# Designing a minibinder for RaaS

The target is the HTH-type transcriptional regulatory protein RaaS from Actinomycetota.

Target sequence: MRSADLTAHARIREAAIEQFGRHGFGVGLRAIAEAAGVSAALVIHHFGSKEGLRKACDDFVAEEIRSSKAAALKSNDPTTWLAQMAEIESYAPLMAYLVRSMQSGGELAKMLWQKMIDNAEEYLDEGVRAGTVKPSRDPRARARFLAITGGGGFLLYLQMHENPTDLRAALRDYAHDMVLPSLEVYTEGLLADRAMYEAFLAEAQQGEAHVG

Starting binder sequence: MFSGSDSDEDRRLYEYLALQIFAILIKMRNGNADDDDIEELRRLFKELRDELGQDAVWEVYLFIGWIFFF

All structures and outcomes here are computed predictions, not laboratory measurements.

## Step 1

How does the starting design respond to L25->V/R29->L in its first helix?

It underperforms in silico, so the start remains the working design. Binder L25 originally rests against target W81, while binder R29 hydrogen-bonds to target N76 and the backbone of A72, L73 and S75. Leucine's side chain cannot make such bonds, a plausible cost, but the variant cannot be placed reliably on the target.

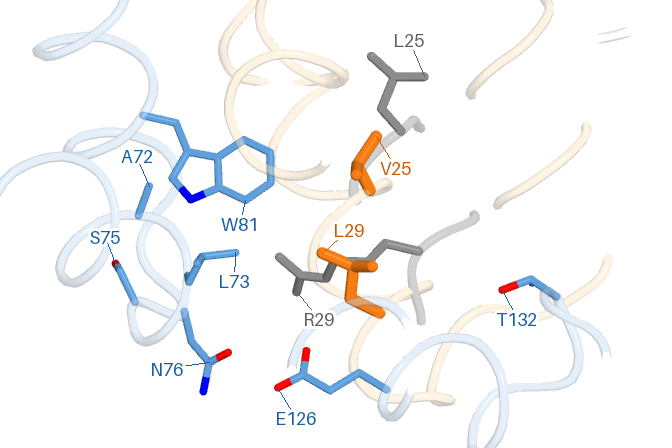
Binder R29->L/L25->V near target A72, L73, S75, N76 and W81, with old side chains gray, new ones orange and target residues blue. Throughout, dashed lines are the polar contacts of just the one model drawn; some don't hold up in repeat predictions, and the text doesn't count them.

## Step 2

What happens when E15->V/E59->H removes two acidic side chains from the binder?

The pair is predicted to be tolerated, with no clear gain, and is not kept. Valine preserves the first helix's contact with target L82. In the third helix, histidine gives up a salt bridge to target R168 and only grazes M85 and I88, suggesting that the bridge is dispensable.

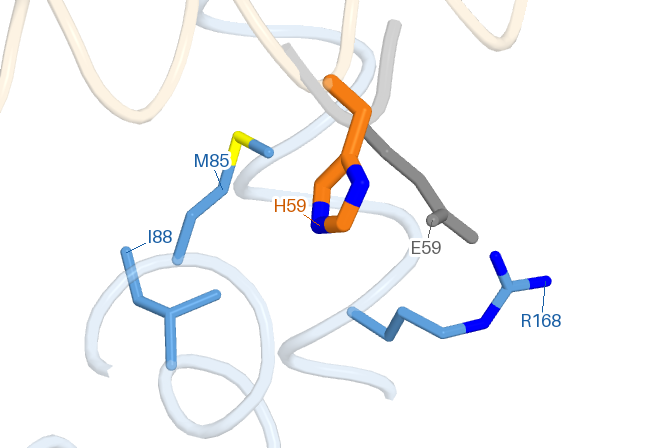
Binder E59->H with target M85, I88 and R168.

## Step 3

How does the binder fare with L25->Y/R29->S?

It underperforms by a wide margin in silico. No dependable binding arrangement emerges, so the new contacts are unknown. Serine is probably too short to reproduce arginine's hydrogen bonds, though tyrosine might also fit poorly beside target W81.

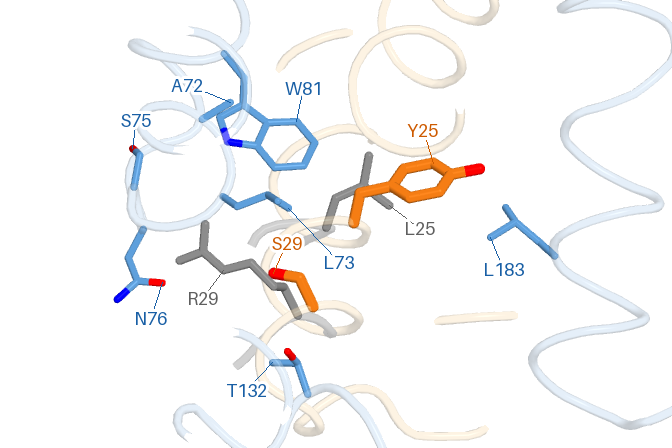
Binder R29->S/L25->Y with target A72, L73, S75, N76 and W81.

## Step 4

What follows from I26->E/F70->I, in the binder's first helix and at its tail?

The pair is predicted to be damaging, and the binder's placement becomes uncertain. Originally, binder I26 lies against target N76, P78 and W81, and binder F70 against target F154 and Y174. A charge on a largely nonpolar patch or the loss of the terminal ring could be responsible.

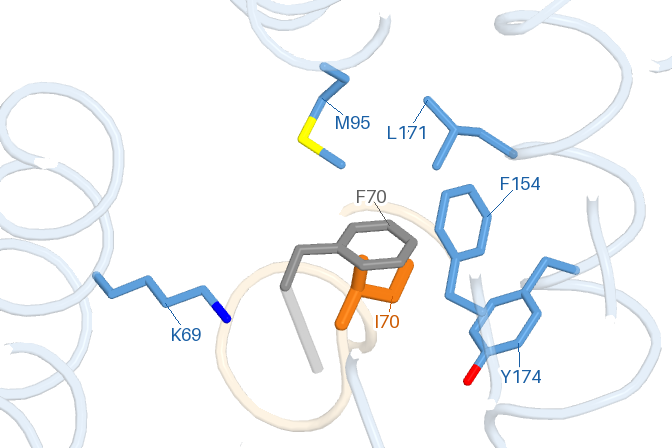
Binder F70->I with target K69, F154 and Y174.

## Step 5

What is the effect of replacing two binder aromatics through F22->L/W58->D?

The variant far outperforms the start in silico and becomes the working design. In the first helix, leucine keeps phenylalanine's contacts with target W81, L82 and M85 but releases P78. In the third, aspartate hydrogen-bonds to target H176, as tryptophan does, and also meets R172, whose positive charge should suit it.

Elsewhere, binder R29, Y61 and F63 gain contacts with target W81, V179 and I88 respectively, while binder L25 leaves target W81. The smaller side chains may let the helices settle better, but neither substitution can be credited alone.

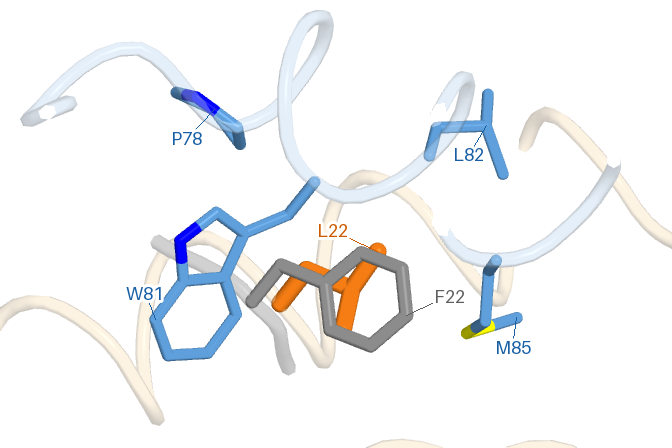
Binder F22->L with target P78, W81, L82 and M85.

## Step 6

Where does S3->P/G65->W take the working design?

The pair is predicted to be severely damaging. Binder position 3 has no lasting target contact either way. In the third helix, glycine only skims target V179, whereas tryptophan reaches F154, L171, Y174 and A175. Binder F70 meanwhile loses target Y174 and A175, so the new ring seems to compete with the binder's own tail.

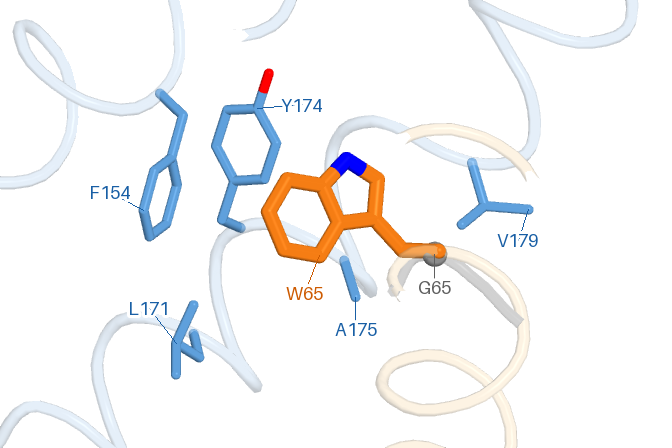
Binder G65->W with target F154, L171, Y174, A175 and V179.

## Step 7

What if the binder instead receives G65->W/I67->V?

This also underperforms heavily in silico. Tryptophan meets target F154, Y174 and V179, and binder F70 again loses target Y174 and A175. The shorter valine keeps target A72 and adds a backbone hydrogen bond to K69, but gives up L73 and W81. With the previous step, this suggests that binder position 65 has little room for bulk.

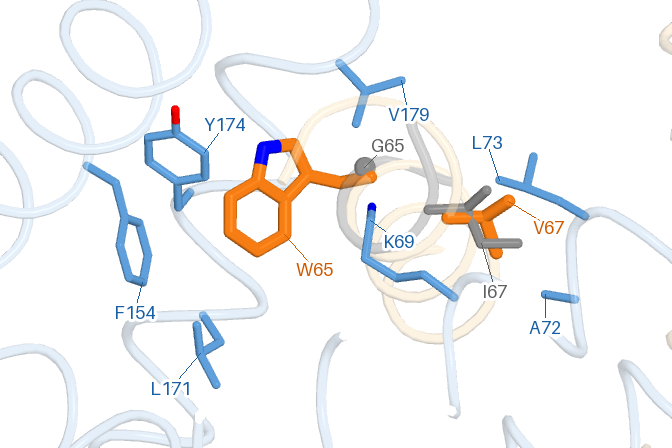
Binder I67->V/G65->W with target K69, A72, L73, F154 and Y174.

## Step 8

What comes of adding hydroxyl groups to the binder through F2->Y/F63->Y?

The pair is predicted to be advantageous, and both substitutions join the working design. Binder position 2 has no steady target contact before or after. In the third helix, binder Y63 retains target W81, Q84 and M85, loses A72 and I88, and adds a hydrogen bond to Q84.

That bond is a plausible contributor, though the substitutions are not separated. Binder M1 also gains a backbone hydrogen bond with target M85, binder E59 a salt bridge with target R172, and binder F68 a contact with target W81.

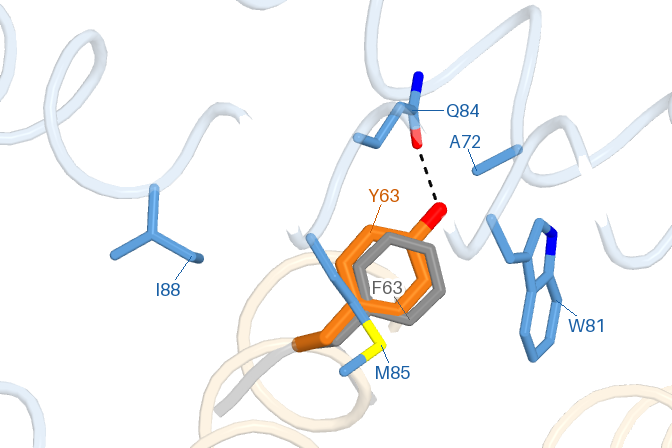
Binder F63->Y with target A72, W81, Q84, M85 and I88.

## Step 9

How does E15->V/Y61->V compare with the updated working design?

It underperforms badly in silico. Binder V15 touches target L82 more fully than glutamate does, and binder V61 still meets target V179. Because E15->V belongs to a tolerated pair in step 2, suspicion falls on losing the tyrosine. Nearby, binder L62 and I64 lose target I88 and W81 respectively, perhaps reflecting a shifted third helix.

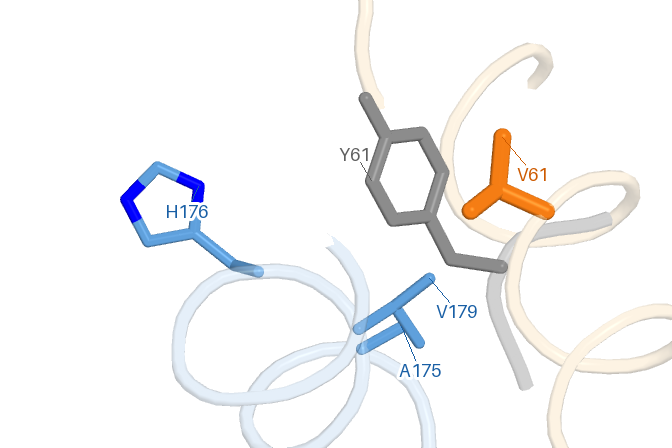
Binder Y61->V with target A175, H176 and V179.

## Step 10

What does L22->Y/D55->K do to the binder?

The predicted effect is strongly damaging. Tyrosine keeps target W81 and L82 but trades M85 for P78, and binder R29 no longer rests on target W81 and T132. Binder position 55 only brushes target R172 with either residue. The ring may be too bulky here, although lysine also brings a like charge near that arginine.

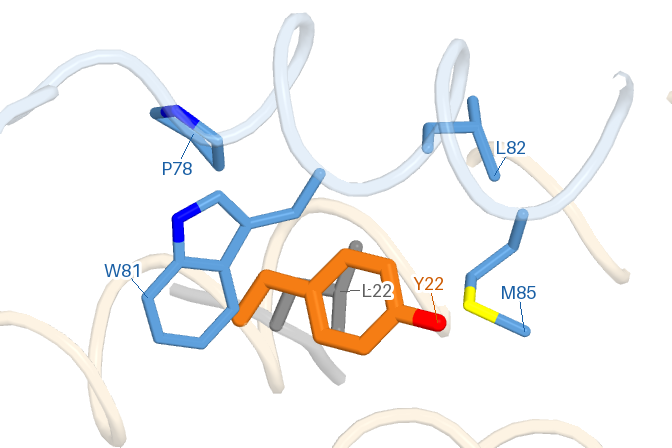
Binder L22->Y with target P78, W81, L82 and M85.

## Step 11

How do the binder's nonpolar exchanges A23->I/F69->L turn out?

The variant underperforms in silico. Isoleucine touches target P78 just as alanine does. Near the end of the third helix, binder F69 spans target V179, S182, L183 and Y186, whereas leucine turns to Y174 and M178. Leaving that largely hydrophobic patch uncovered may explain the decline.

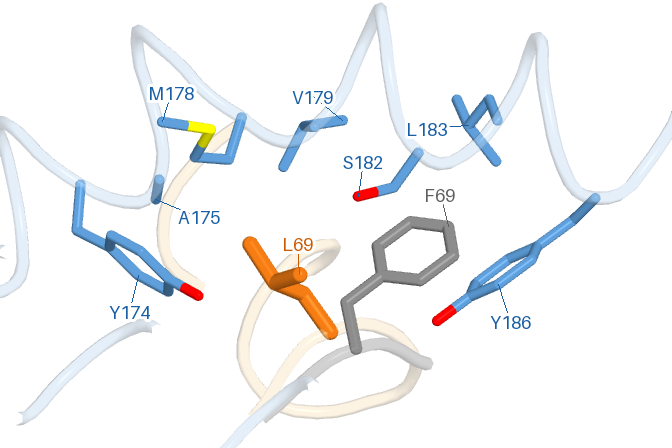
Binder F69->L with target Y174, M178, V179, S182, L183 and Y186.

## Step 12

What results from L19->E/L22->V in the binder's first helix?

The pair is predicted to be highly damaging. Binder L19 covers target P78, T79 and L82, which glutamate scarcely reaches. Valine keeps target W81 and gains P78, but loses L82 and M85. Both substitutions thin the nonpolar cover around target L82, a likely source of the loss.

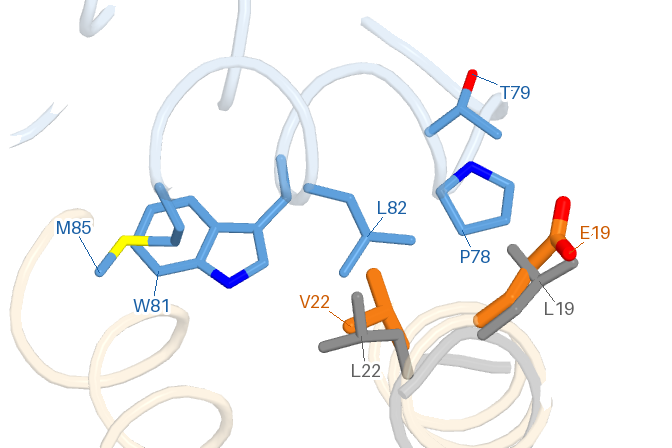
Binder L22->V/L19->E with target P78, T79, W81, L82 and M85.

## Step 13

How does the working design take D55->S/Y61->H?

It underperforms sharply in silico. Serine loses aspartate's marginal contact with target R172. Binder Y61 sits against target V179, while histidine makes only glancing contact with A175 and V179. Together with step 9, this hints that tyrosine's larger ring matters, without isolating it.

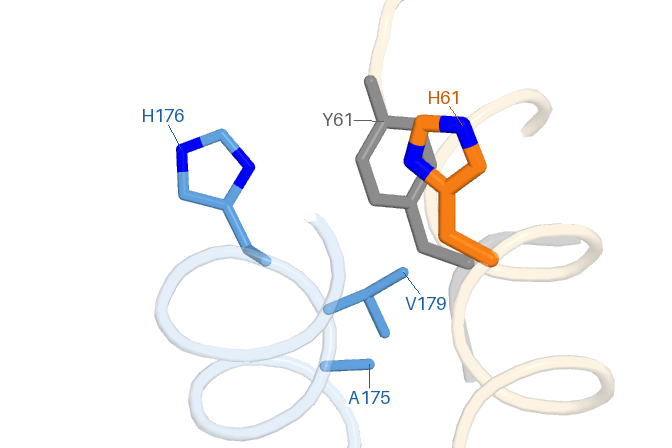
Binder Y61->H with target A175, H176 and V179.

## Step 14

What happens when D58->Y/W66->Y places two more tyrosines in the binder's third helix?

The change is predicted to be very damaging. Binder Y58 touches target H176 without aspartate's hydrogen bond. Binder W66 contacts target I65, K69, Y91 and M95 and hydrogen-bonds to S68, but tyrosine engages only K69. The smaller ring probably cannot fill the indole's site, and either loss could contribute.

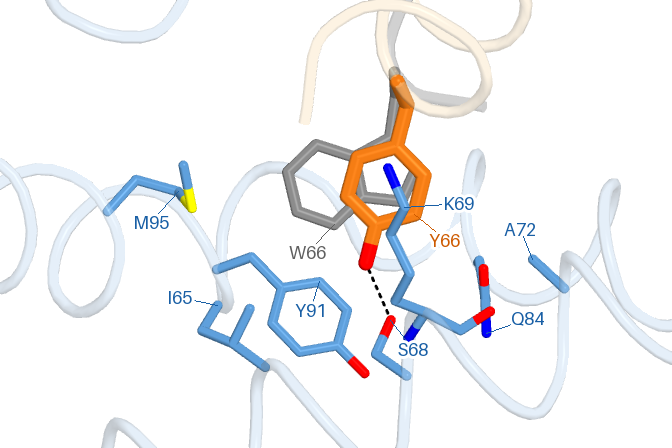
Binder W66->Y with target I65, S68, K69, Y91 and M95.

## Step 15

How does a binder carrying R29->F/Y63->L perform?

It greatly underperforms the working design in silico. Phenylalanine lies against target L73, W81 and T132 but lacks arginine's hydrogen bonds to A72, S75 and N76. Leucine keeps tyrosine's neighbours and adds target I88, yet loses the bond to Q84. Extra nonpolar contact apparently does not repay these polar losses.

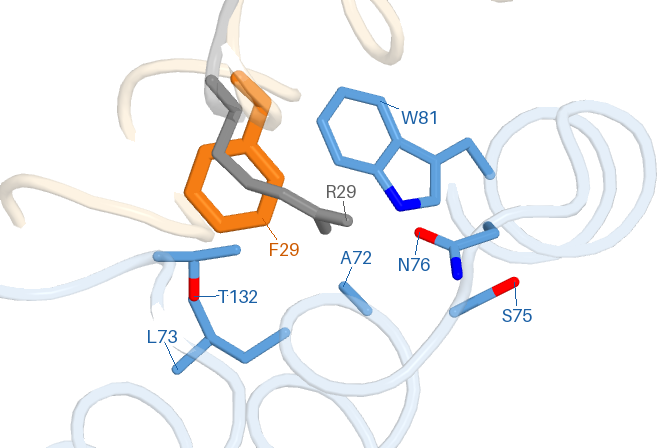
Binder R29->F with target A72, L73, S75, N76, W81 and T132.

## Step 16

What is the result of I64->L/F70->I near the binder's C-terminus?

The pair is predicted to be severely damaging. Leucine loses isoleucine's contact with target W81, and the terminal residue moves from target Y174 and A175 to F154 and L171. Binder R29 and I67 also lose target W81. Since F70->I features in step 4 too, the ring may matter, as may the cover around that tryptophan.

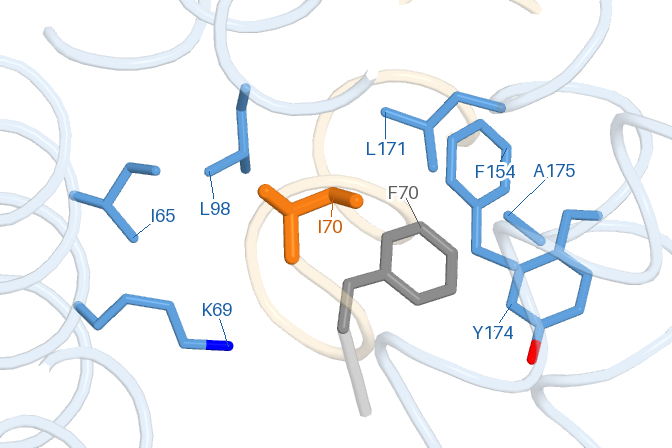
Binder F70->I with target F154, L171, Y174 and A175.

## Step 17

Where does R29->M/F68->Y leave the binder?

It underperforms in silico. Methionine preserves arginine's contacts with target W81 and T132 but none of its hydrogen bonds. Binder Y68 keeps target L73 and loses W81. Every replacement of binder R29 accompanies a decline, suggesting that its polar tip matters, although each comes with a second substitution.

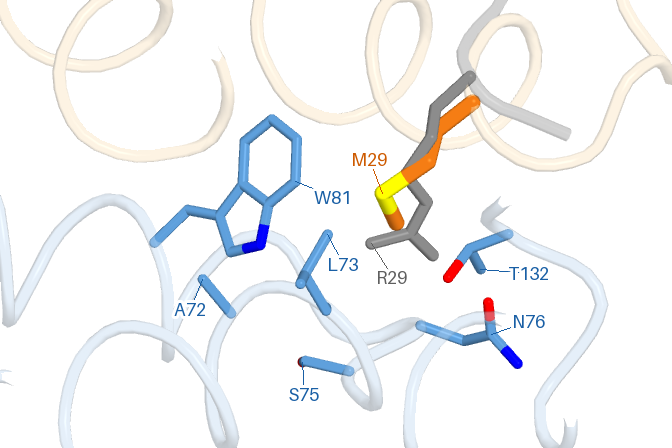
Binder R29->M with target A72, S75, N76, W81 and T132.

## The resulting design

The best design is that of step 8, carrying F2->Y/F22->L/W58->D/F63->Y. It far outperforms the start in silico, and its interface is predicted with confidence.

Final binder sequence: MYSGSDSDEDRRLYEYLALQILAILIKMRNGNADDDDIEELRRLFKELRDELGQDAVDEVYLYIGWIFFF

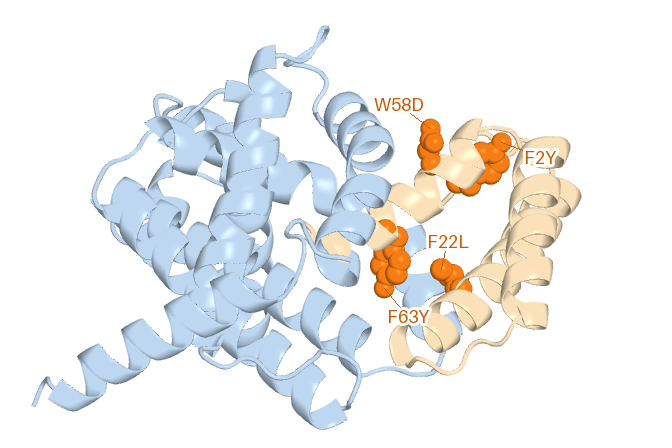
The final complex, with the target pale blue, the binder pale orange and side chains that differ from the start as orange spheres.

## What RaaS wants from a binder

Because substitutions come in pairs, preferences at single positions are inferences. In the binder's first helix, the predictions favor aliphatic L19, L22 and I26 over the target patch formed by P78, W81, L82 and M85. Beside them, binder R29 supplies hydrogen bonds to target A72, S75 and N76.

In the third helix and tail, they favor well-placed aromatics: binder Y61 on target V179, binder Y63 bonded to target Q84, binder W66 against target I65, Y91 and M95, binder F69 by target L183 and Y186, and binder F70 on target Y174. Binder I64, I67 and F68 complete the nonpolar cover of target W81, while the small, acidic binder D58 bonds to target H176.

The predictions argue against negative charge at binder positions 19 and 26, a ring or a short valine at 22, tryptophan at 65, and giving up arginine at 29 or shrinking the aromatics at 61, 63, 66, 69 and 70. They favor new contacts that leave these anchors in place.